# An antibody Fv against a MoaD/ThiS family protein

The target was a MoaD/ThiS family protein from Burkholderiales.

Target sequence (residues cited without a prefix): MSLPNDPDDAPTSLSFTVTVNAQARTLPAASTLADLMALIGETSTATAPATATAVNGEFVPISRRAARTLREGDQVTCFQLIVGG

Starting Fv (heavy chain H: and light chain L:, each numbered sequentially): VH: DVQLQESGPSLVKPSQTLSLTCSVTGDSVSSNLWSWIRKFPGNRLEYMGYVLVSGLIYYNPSLKSRISITRDTSKNQYYLDLNSVTTEDTATYYCANAIGKYWGQGTLVTVSA VL: DIVLTQSPATLSVTPGNSVSLSCRASQSVRDQLHWYQQKSHESPRLLIKYSDELASGIPSRFRGRGRGTRFRLSINSVETEDFGMYFCQQSSGYPLTFGGGTKLEIK

A model of the two together, with the target as the first chain:
Amino acid sequence: MSLPNDPDDAPTSLSFTVTVNAQARTLPAASTLADLMALIGETSTATAPATATAVNGEFVPISRRAARTLREGDQVTCFQLIVGG
Amino acid sequence: DVQLQESGPSLVKPSQTLSLTCSVTGDSVSSNLWSWIRKFPGNRLEYMGYVLVSGLIYYNPSLKSRISITRDTSKNQYYLDLNSVTTEDTATYYCANAIGKYWGQGTLVTVSA
Amino acid sequence: DIVLTQSPATLSVTPGNSVSLSCRASQSVRDQLHWYQQKSHESPRLLIKYSDELASGIPSRFRGRGRGTRFRLSINSVETEDFGMYFCQQSSGYPLTFGGGTKLEIK
């Protein structure tokens, strides 16, 4: 943690990029999968269909999204659940 | 449906702290990225900061030492404190989510002696 | 900060004609550019997210395009309800920033 001598230096460490269905999406540092879903507009509403998510091929249920911190280069897949239970 | 409403004073004296509340209904204050945005005379818009779902806060560096954003999940509200205001802080203040699908109605705050 | 420059500052149009508004970024924002409309005494209204995705409830006469540093918002067959301010906003870099706006007014 050094003294920054460049006034433009600080902002690049404050965000990172993931992909969502192969499209790049920038997030604030320390964002979780829940933050990503809120940012891209997949927030829960009474009428929204359930969207399932995986990060780097691993399924992440809605109840774990807030605990799943994302990192630079994570590959997020969003898909609709097919009927079946 | 999600609704946001700003509340707070419309007039603040220079050097005082501007304090605003955003009340959220139809969604949890812990379920979205909620922000404060202000619009100056002359139509310039500025993001002031936002709160993550986790409660972590990010501030616009231009405001760094003067701004505080906090959240109260039990009241479903989040707050703005802007310290040491000057007449240059006169603006309409909005609460909104980060890519703003939802906006409050806005509240004009005038900083004047 | 990523600076967004909108042009023209004011655009006058006769209803029924089509217009195109410009937003230029000081560095690439990929497709992470969004468009808002703000009418007098109203809050901003999201029109387009991520360069070309029409927001829910927005008429199809609004179209966005662009990538990198150059973006356009098109309004086909402008209606009287379309007059007002239009802002672009980027979410690729911190802090998030808005353009200075284009006023769309009746000719």
């Amino acid at each position: 943690m050094s003294l920054p001598n460049d006034p433009d230096d600080a902002p690049t460490s404050l965000s990172f990029t993931v992909t969502v269905n192969a499209q790049a999406r920038t997030l604030p540092a320390a964002s979780t999968l829940a933050d990503l879903m809120a940012l891209i507009g997949e927030t829960s509403t009474a009428t929204a269909p359930a969207t399932a998510t995986a990060v780097n091929g691993e399924f992440v249920p809605i109840s774990r999204r807030a605990a799943r911190t994302l990192r630079e280069g994570d590959q997020v897949t969003c898909f609709q659940l097919i009927v079946g239970g | 449906d999600v609704q946001l409403q700003e509340s707070g004073p419309s007039l603040v004296k220079p050097s005082q702290t501007l304090s605003l509340t955003c009340s959220v209904t139809g969604d949890s204050v812990s379920s979205n990225l909620w922000s404060w945005i202000r619009k100056f005379p002359g139509n310039r818009l500025e993001y002031m900061g936002y709160v993550l779902v986790s409660g972590l806060i990010y501030y616009n560096p231009s405001l760094k030492s003067r701004i505080s954003i906090t959240r109260d999940t039990s009241k479903n509200q989040y707050y703005l404190d802007l310290n040491s205001v000057t007449t240059e802080d006169t603006a309409t203040y909005y609460c909104a989510n980060a890519i703003g699908k939802y906006w409050g109605q806005g509240t004009l705050v005038t900083v004047s002696a | 900060d990523i600076v967004l420059t909108q042009s023209p500052a004011t655009l006058s149009v006769t209803p029924g004609n089509s217009v195109s508004l410009s937003c230029r970024a000081s560095q690439s924002v990929r497709d992470q550019l969004h468009w808002y409309q703000q009418k007098s005494h109203e809050s901003p209204r999201l029109l387009i997210k991520y360069s070309d995705e029409l927001a829910s409830g927005i008429p199809s006469r609004f179209r966005g395009r662009g990538r990198g540093t150059r973006f356009r918002l098109s309004i086909n067959s402008v209606e009287t309800e379309d007059f007002g301010m239009y802002f672009c906003q980027q979410s690729s870099g911190y802090p998030l920033t808005f353009g200075g706006g284009t006023k769309l007014e009746i000719k």

None of these binders was made or assayed, and all structures and binding effects are predictions.

## The R25 strand and the L39 side of the helix

The first mutant, L:Q32N, shortened a CDR-L1 glutamine that lay against target residues R25 and T26 and hydrogen-bonded to the backbone and side chain of T26. In the computational screen, it was predicted to strengthen binding, and it became the parent sequence. The asparagine bonded instead to R25 and the backbone of A24, suggesting that a shorter amide was better placed along this strand.

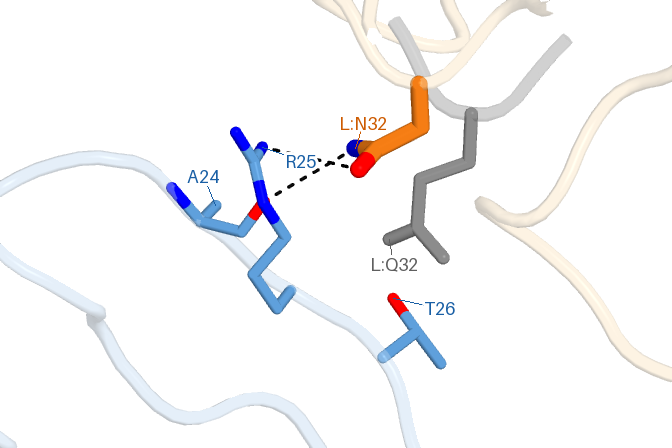
L:Q32N is shown with A24, R25 and T26, the old side chain in gray, the new one in orange and target residues in blue. Dashes in these pictures mark polar contacts in a single prediction; the text goes by what most predictions agree on, which may be fewer bonds.

H:L33D replaced a CDR-H1 leucine that rested on D35 and L39 of the target helix. For this mutant, the modelled association was strongly disfavored relative to the parent sequence. No reliable binding arrangement emerged. A carboxylate would probably be repelled by D35 and costly to bury beside L39.

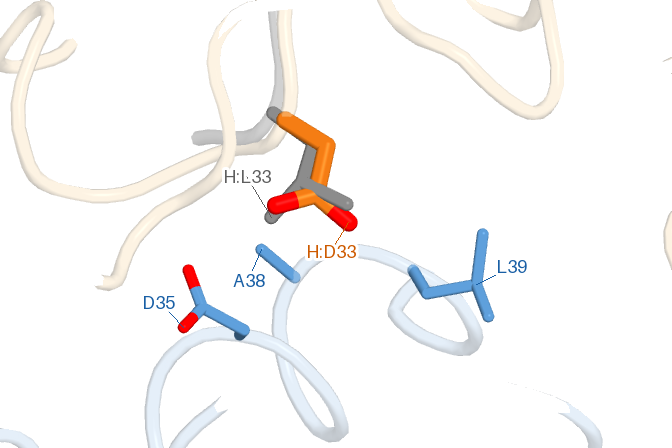
H:L33D is superimposed on the earlier design's pose beside D35, A38 and L39.

H:Y59H changed a CDR-H2 tyrosine that had no persistent contact with the target. With it in place, the binder roughly matched the parent sequence in predicted binding, and the substitution was not kept. The pose shifted, but histidine also made no lasting contact, which likely explained the tolerance.

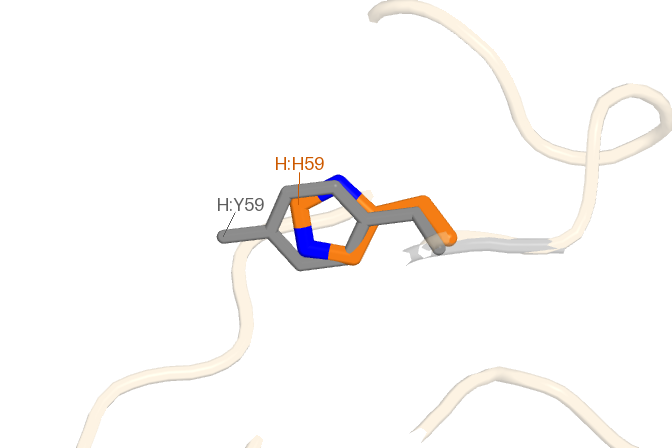
H:Y59H is shown with no target residue near enough to draw.

H:I99F enlarged a CDR-H3 residue that touched L39. Here the substitution sharply lowered computed binding. Phenylalanine still met L39, but the binder moved, bringing H:L33 onto A38 and taking H:Y58 off P28. The ring may have been too bulky to fit without disturbing the wider interface.

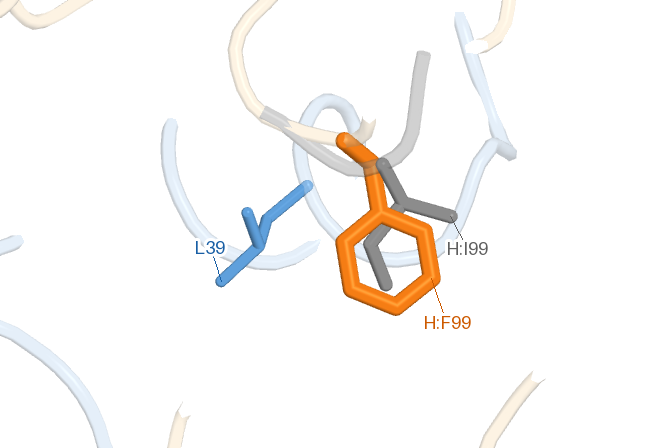
H:I99F is shown beside L39.

L:N32L exchanged the amide bonded to A24 and R25 for a hydrocarbon of similar size. Next to the parent sequence, this mutant was predicted to bind far worse. Leucine leaned on R25 but made neither hydrogen bond, so the site appeared to need polar groups as well as a suitable size.

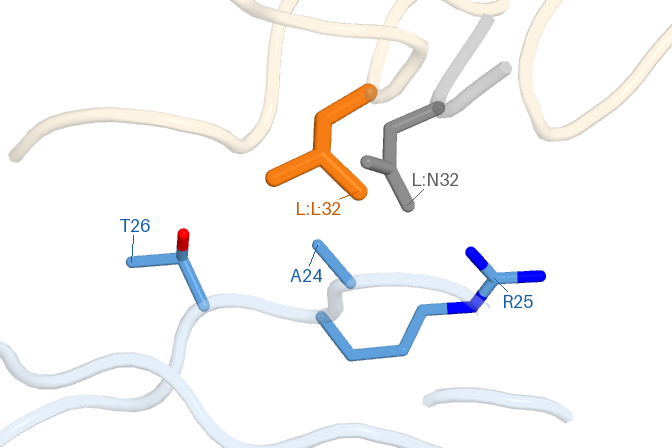
L:N32L is shown with A24, R25 and T26.

L:Y50L removed a CDR-L2 ring that lay against both R25 and I40. In silico, it was expected to lower affinity greatly. The mutant could not be placed on the target with confidence. Leucine probably lacked the reach and flat face needed to span the strand and the helix.

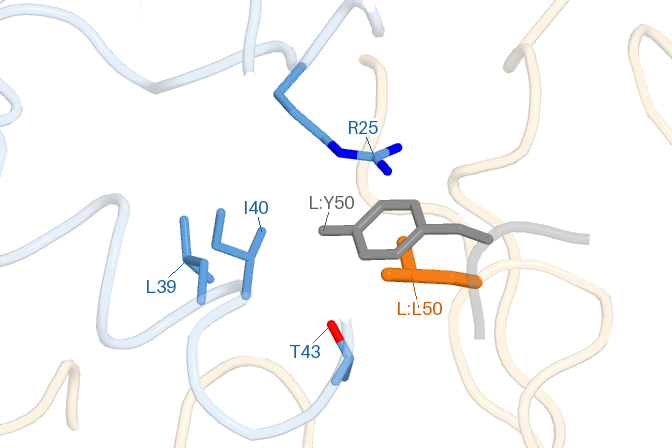
L:Y50L is shown with R25, L39, I40 and T43.

## Along the helix from A34 to I40

H:V53P/L:G93K altered a CDR-H2 valine, which touched A34 and D35 and bonded to D35 through its backbone, and a CDR-L3 glycine with no stable contact. The pair was predicted to strengthen binding, and both substitutions entered the parent sequence.

Proline, which has no backbone NH to donate, sat against D35 and A38, while neighboring H:S54 now bonded to D35 through both backbone and side chain. In the shifted pose H:L33 moved from D35 to A38, H:Y58 left P28, and L:Y94 lost a bond to the T26 backbone. L:K93 found no steady partner. The reorganization around D35 was a plausible cause of the gain, but neither substitution was examined alone.

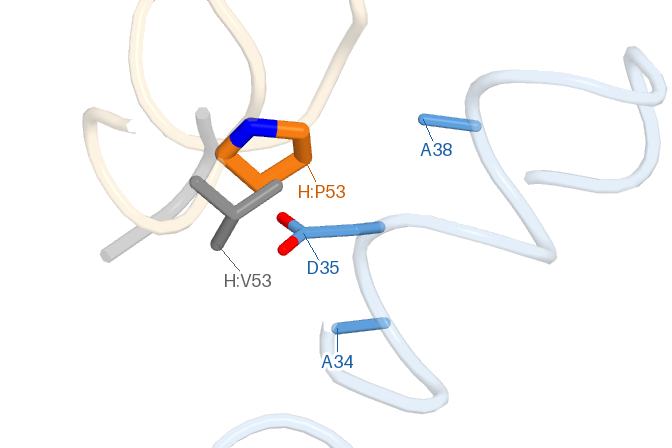
H:V53P is shown with A34, D35 and A38.

L:Y50K put a flexible cation in place of the ring touching R25 and I40. For the binder carrying it, computed association was disfavored relative to the parent sequence. The binder took a different pose, with the lysine against M1. Repulsion by R25 may have contributed, although the leucine and lysine results together pointed to loss of the tyrosine ring.

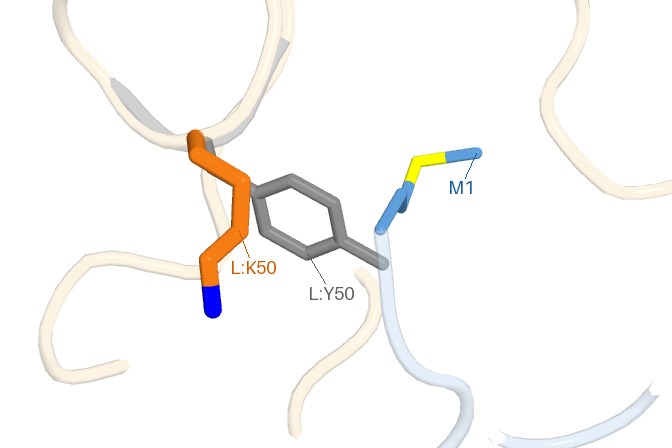
L:Y50K is shown near M1, with the old binder superimposed on the new pose.

H:P53Y placed a large aromatic residue where proline met D35 and A38. With it in place, the modelled binder underperformed the parent sequence. Tyrosine reached A34 and A66 and restored the backbone bond from this position to D35, but the binder shifted, H:S54 lost its bonds to D35, and H:L56 left A30. The ring's bulk probably displaced the loop.

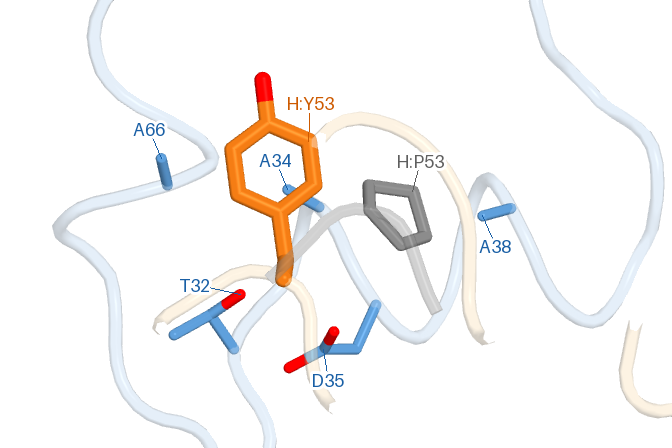
H:P53Y is shown with T32, A34, D35, A38 and A66.

H:L33I moved the branch point of the side chain resting on A38 and L39. Here predicted binding fell steeply. Isoleucine touched the same residues, yet the pose shifted, separating H:Y50 from P28 and H:A98 from L39 while L:Y94 gained contacts with T26 and L27. Branching next to the backbone may have been hard to accommodate so close to the helix.

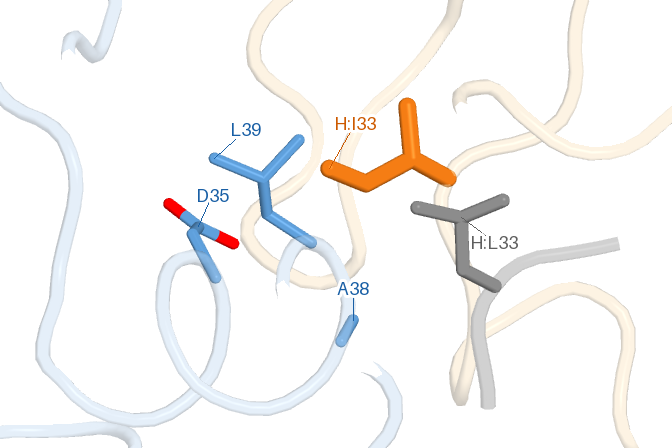
H:L33I is shown with D35, A38 and L39.

H:P53L replaced the proline on D35 and A38 with a more flexible aliphatic residue. This mutant was predicted to bind about as well as the parent sequence, which was retained. Leucine touched A34 and D35 and bonded to D35 through its backbone, as valine had, while H:S54 lost its bonds. The loop seemed to have alternative ways of holding D35, so the loss of the H:S54 bonds alone was unlikely to explain the tyrosine result.

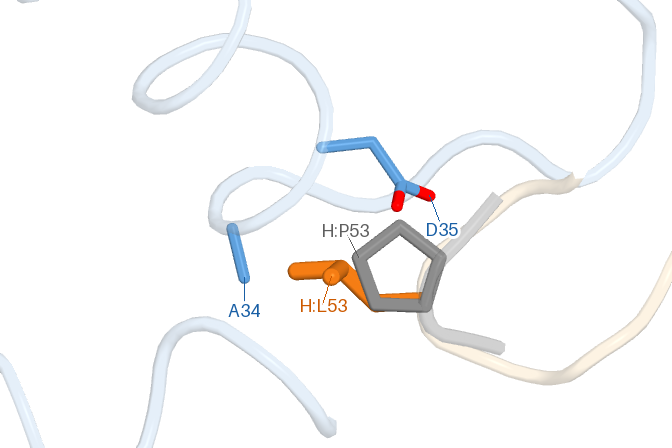
H:P53L is shown with A34 and D35, the old binder superimposed on the new pose.

H:L33A cut the leucine on A38 and L39 back to a methyl group. In silico, it was expected to raise affinity, and it was carried forward. Alanine touched only A38. L39 lost its contact with H:A98 but was taken up by H:Y50 and H:L52, and L:D31 gained a contact with Q23. A small neutral residue apparently let its neighbors close around L39, without the charge of aspartate or the branching of isoleucine.

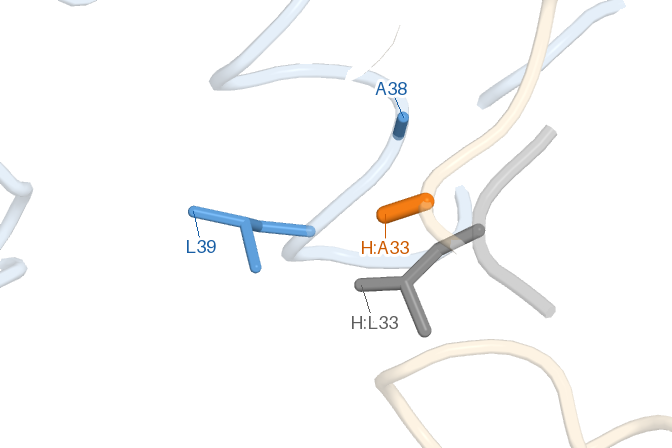
H:L33A is shown with A38 and L39.

## The surface around P28 and the rim of the interface

H:Y102W/L:Y94R replaced a CDR-H3 tyrosine that grazed T45 and a CDR-L3 tyrosine that covered S15, T26 and P28. In the screen, the pair was predicted to weaken binding. Tryptophan made fuller contact with T45, whereas arginine gave up the strand surface for a bond to the T12 backbone. That lost packing was a likely cause, though the two effects could not be separated.

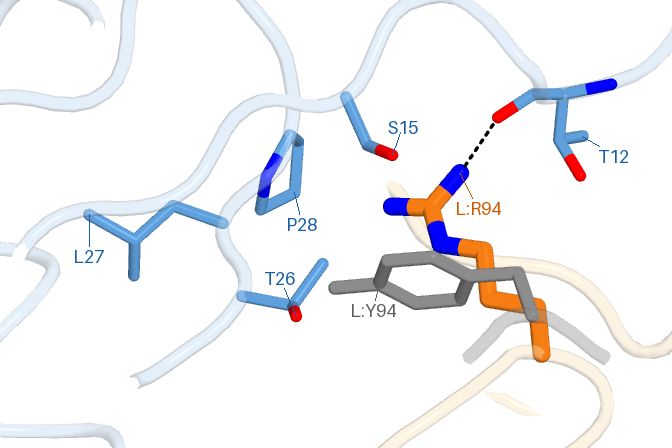
L:Y94R is shown with T12, S15, T26, L27 and P28.

H:L52F enlarged the CDR-H2 leucine lodged among P28, D35 and L39. For this mutant, predicted association was less favorable than for the parent sequence. Phenylalanine kept the same partners, so the local contacts did not explain the decline. Elsewhere, some packing was gained on L27 and L39, but L:D31 left Q23 and the salt bridge from L:K49 to E42 broke, hinting at an effect transmitted to the light chain.

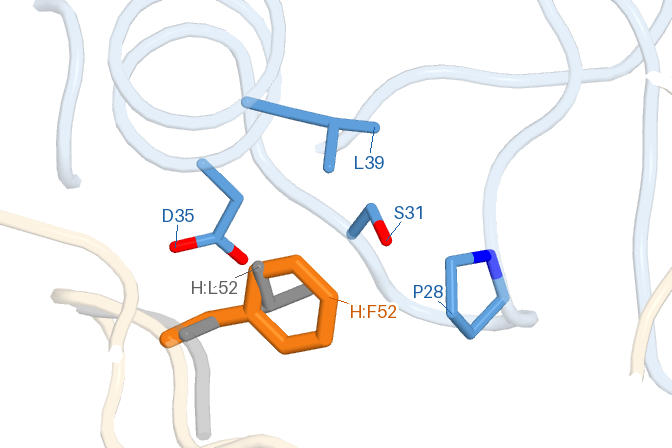
H:L52F is shown with P28, S31, D35 and L39.

H:A33L/L:Y94E restored leucine at the position touching A38 and put an acid in place of the ring on S15, T26 and P28. With both in place, the binder fell far short of the parent sequence in computed binding. Leucine regained L39 while H:L52 lost it, glutamate made no lasting contact, and the shifted binder lost further packing on P28 and A24. Undoing the favorable alanine presumably accounted for part of the drop, and uncovering the strands may have added to it.

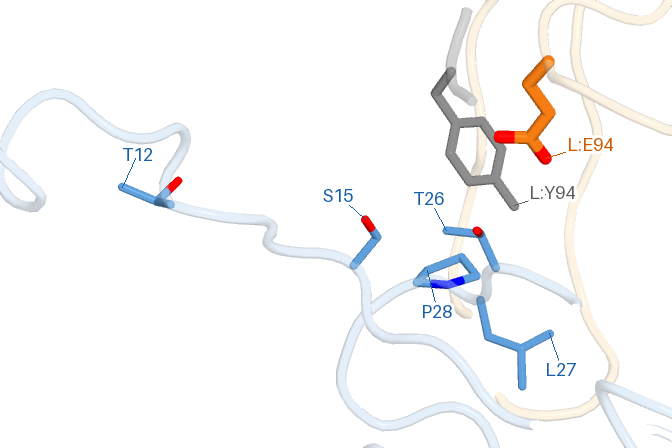
L:Y94E is shown with T12, S15, T26, L27 and P28.

H:L56T/L:Y94F changed a CDR-H2 leucine lying on A30 and S31 and removed the hydroxyl from the tyrosine on S15, T26 and P28. Here modelled binding held about steady, and the pair was not adopted. Threonine touched P28 instead, while phenylalanine kept the tyrosine's contacts and added L27. Unless the two effects cancelled, the ring mattered more than its hydroxyl.

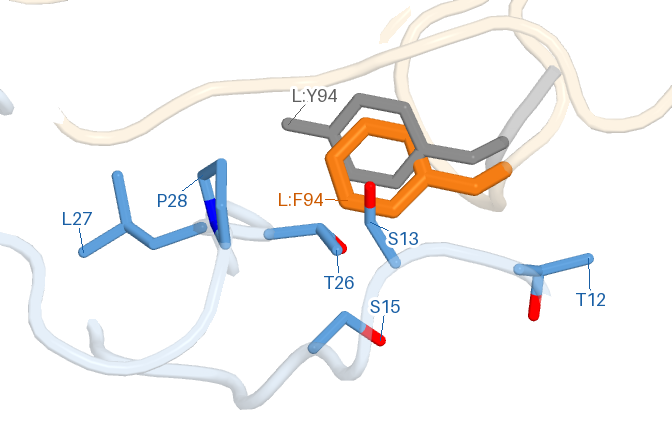
L:Y94F is shown with T12, S13, S15, T26, L27 and P28.

H:L56I/L:R30Y altered the same leucine on A30 and S31, together with a CDR-L1 arginine that touched A24. This mutant was predicted to bind about as well as the parent sequence, which again stayed unchanged. Isoleucine met P28 and A30, and tyrosine had no consistent partner. Both positions appeared tolerant, at least in this combination.

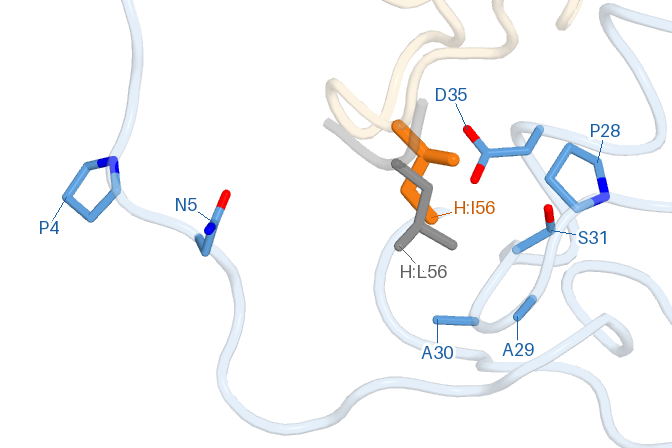
H:L56I is shown with nearby target residues including P28, A29, A30 and S31.

H:Y58A/L:D31N truncated a CDR-H2 tyrosine that no longer made steady contact and neutralized a CDR-L1 aspartate that touched Q23 and formed a salt bridge with R25. In silico, the pair was expected to lower affinity greatly. Alanine only brushed P28. Asparagine stayed on Q23 but held R25 by a hydrogen bond alone, and L:K49 lost its links to E42 and the I40 backbone. Weaker charge pairing was a plausible cause, although H:Y58 might also have supported the binder's own loops.

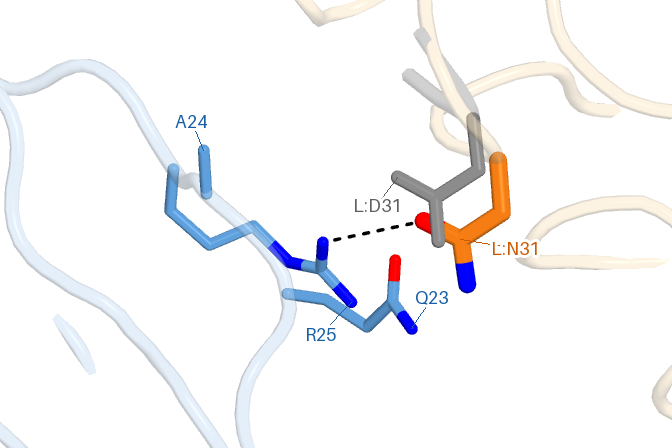
L:D31N is shown with Q23, A24 and R25.

## The interface as a whole

The best design carried H:L33A/H:V53P/L:Q32N/L:G93K. It was predicted to bind far better than the starting Fv, and its interface was modelled with confidence.

Final Fv: VH: DVQLQESGPSLVKPSQTLSLTCSVTGDSVSSNAWSWIRKFPGNRLEYMGYVLPSGLIYYNPSLKSRISITRDTSKNQYYLDLNSVTTEDTATYYCANAIGKYWGQGTLVTVSA VL: DIVLTQSPATLSVTPGNSVSLSCRASQSVRDNLHWYQQKSHESPRLLIKYSDELASGIPSRFRGRGRGTRFRLSINSVETEDFGMYFCQQSSKYPLTFGGGTKLEIK

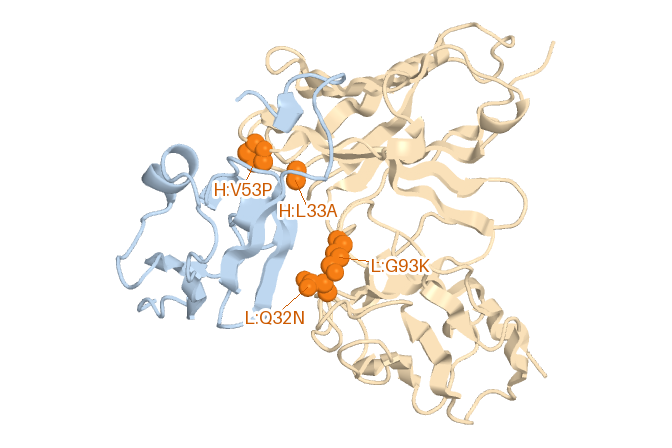
The final complex is shown with the target in pale blue, the binder in pale orange and the side chains that differ from the start as orange spheres.

Along the strand from Q23 to T26, the predictions favored well-placed polar groups: a short amide at L:32 and probably an acid at L:31 to pair with R25. They favored tyrosine at L:50 to span R25 and I40 and, on the weaker evidence of paired substitutions, an aromatic ring at L:94 over S15, T26 and P28.

Against the helix, they favored modest nonpolar side chains: alanine at H:33, leucine at H:52, isoleucine at H:99, and proline or leucine at H:53, with CDR-H2 hydrogen-bonded to D35. H:59, and apparently H:56 and L:30, allowed some variation.

The choices to avoid, by these predictions, were aromatic bulk at H:52, H:53 or H:99, an acid or a β-branched residue at H:33, a hydrocarbon at L:32, loss of the ring at L:50, and probably a charge at L:94.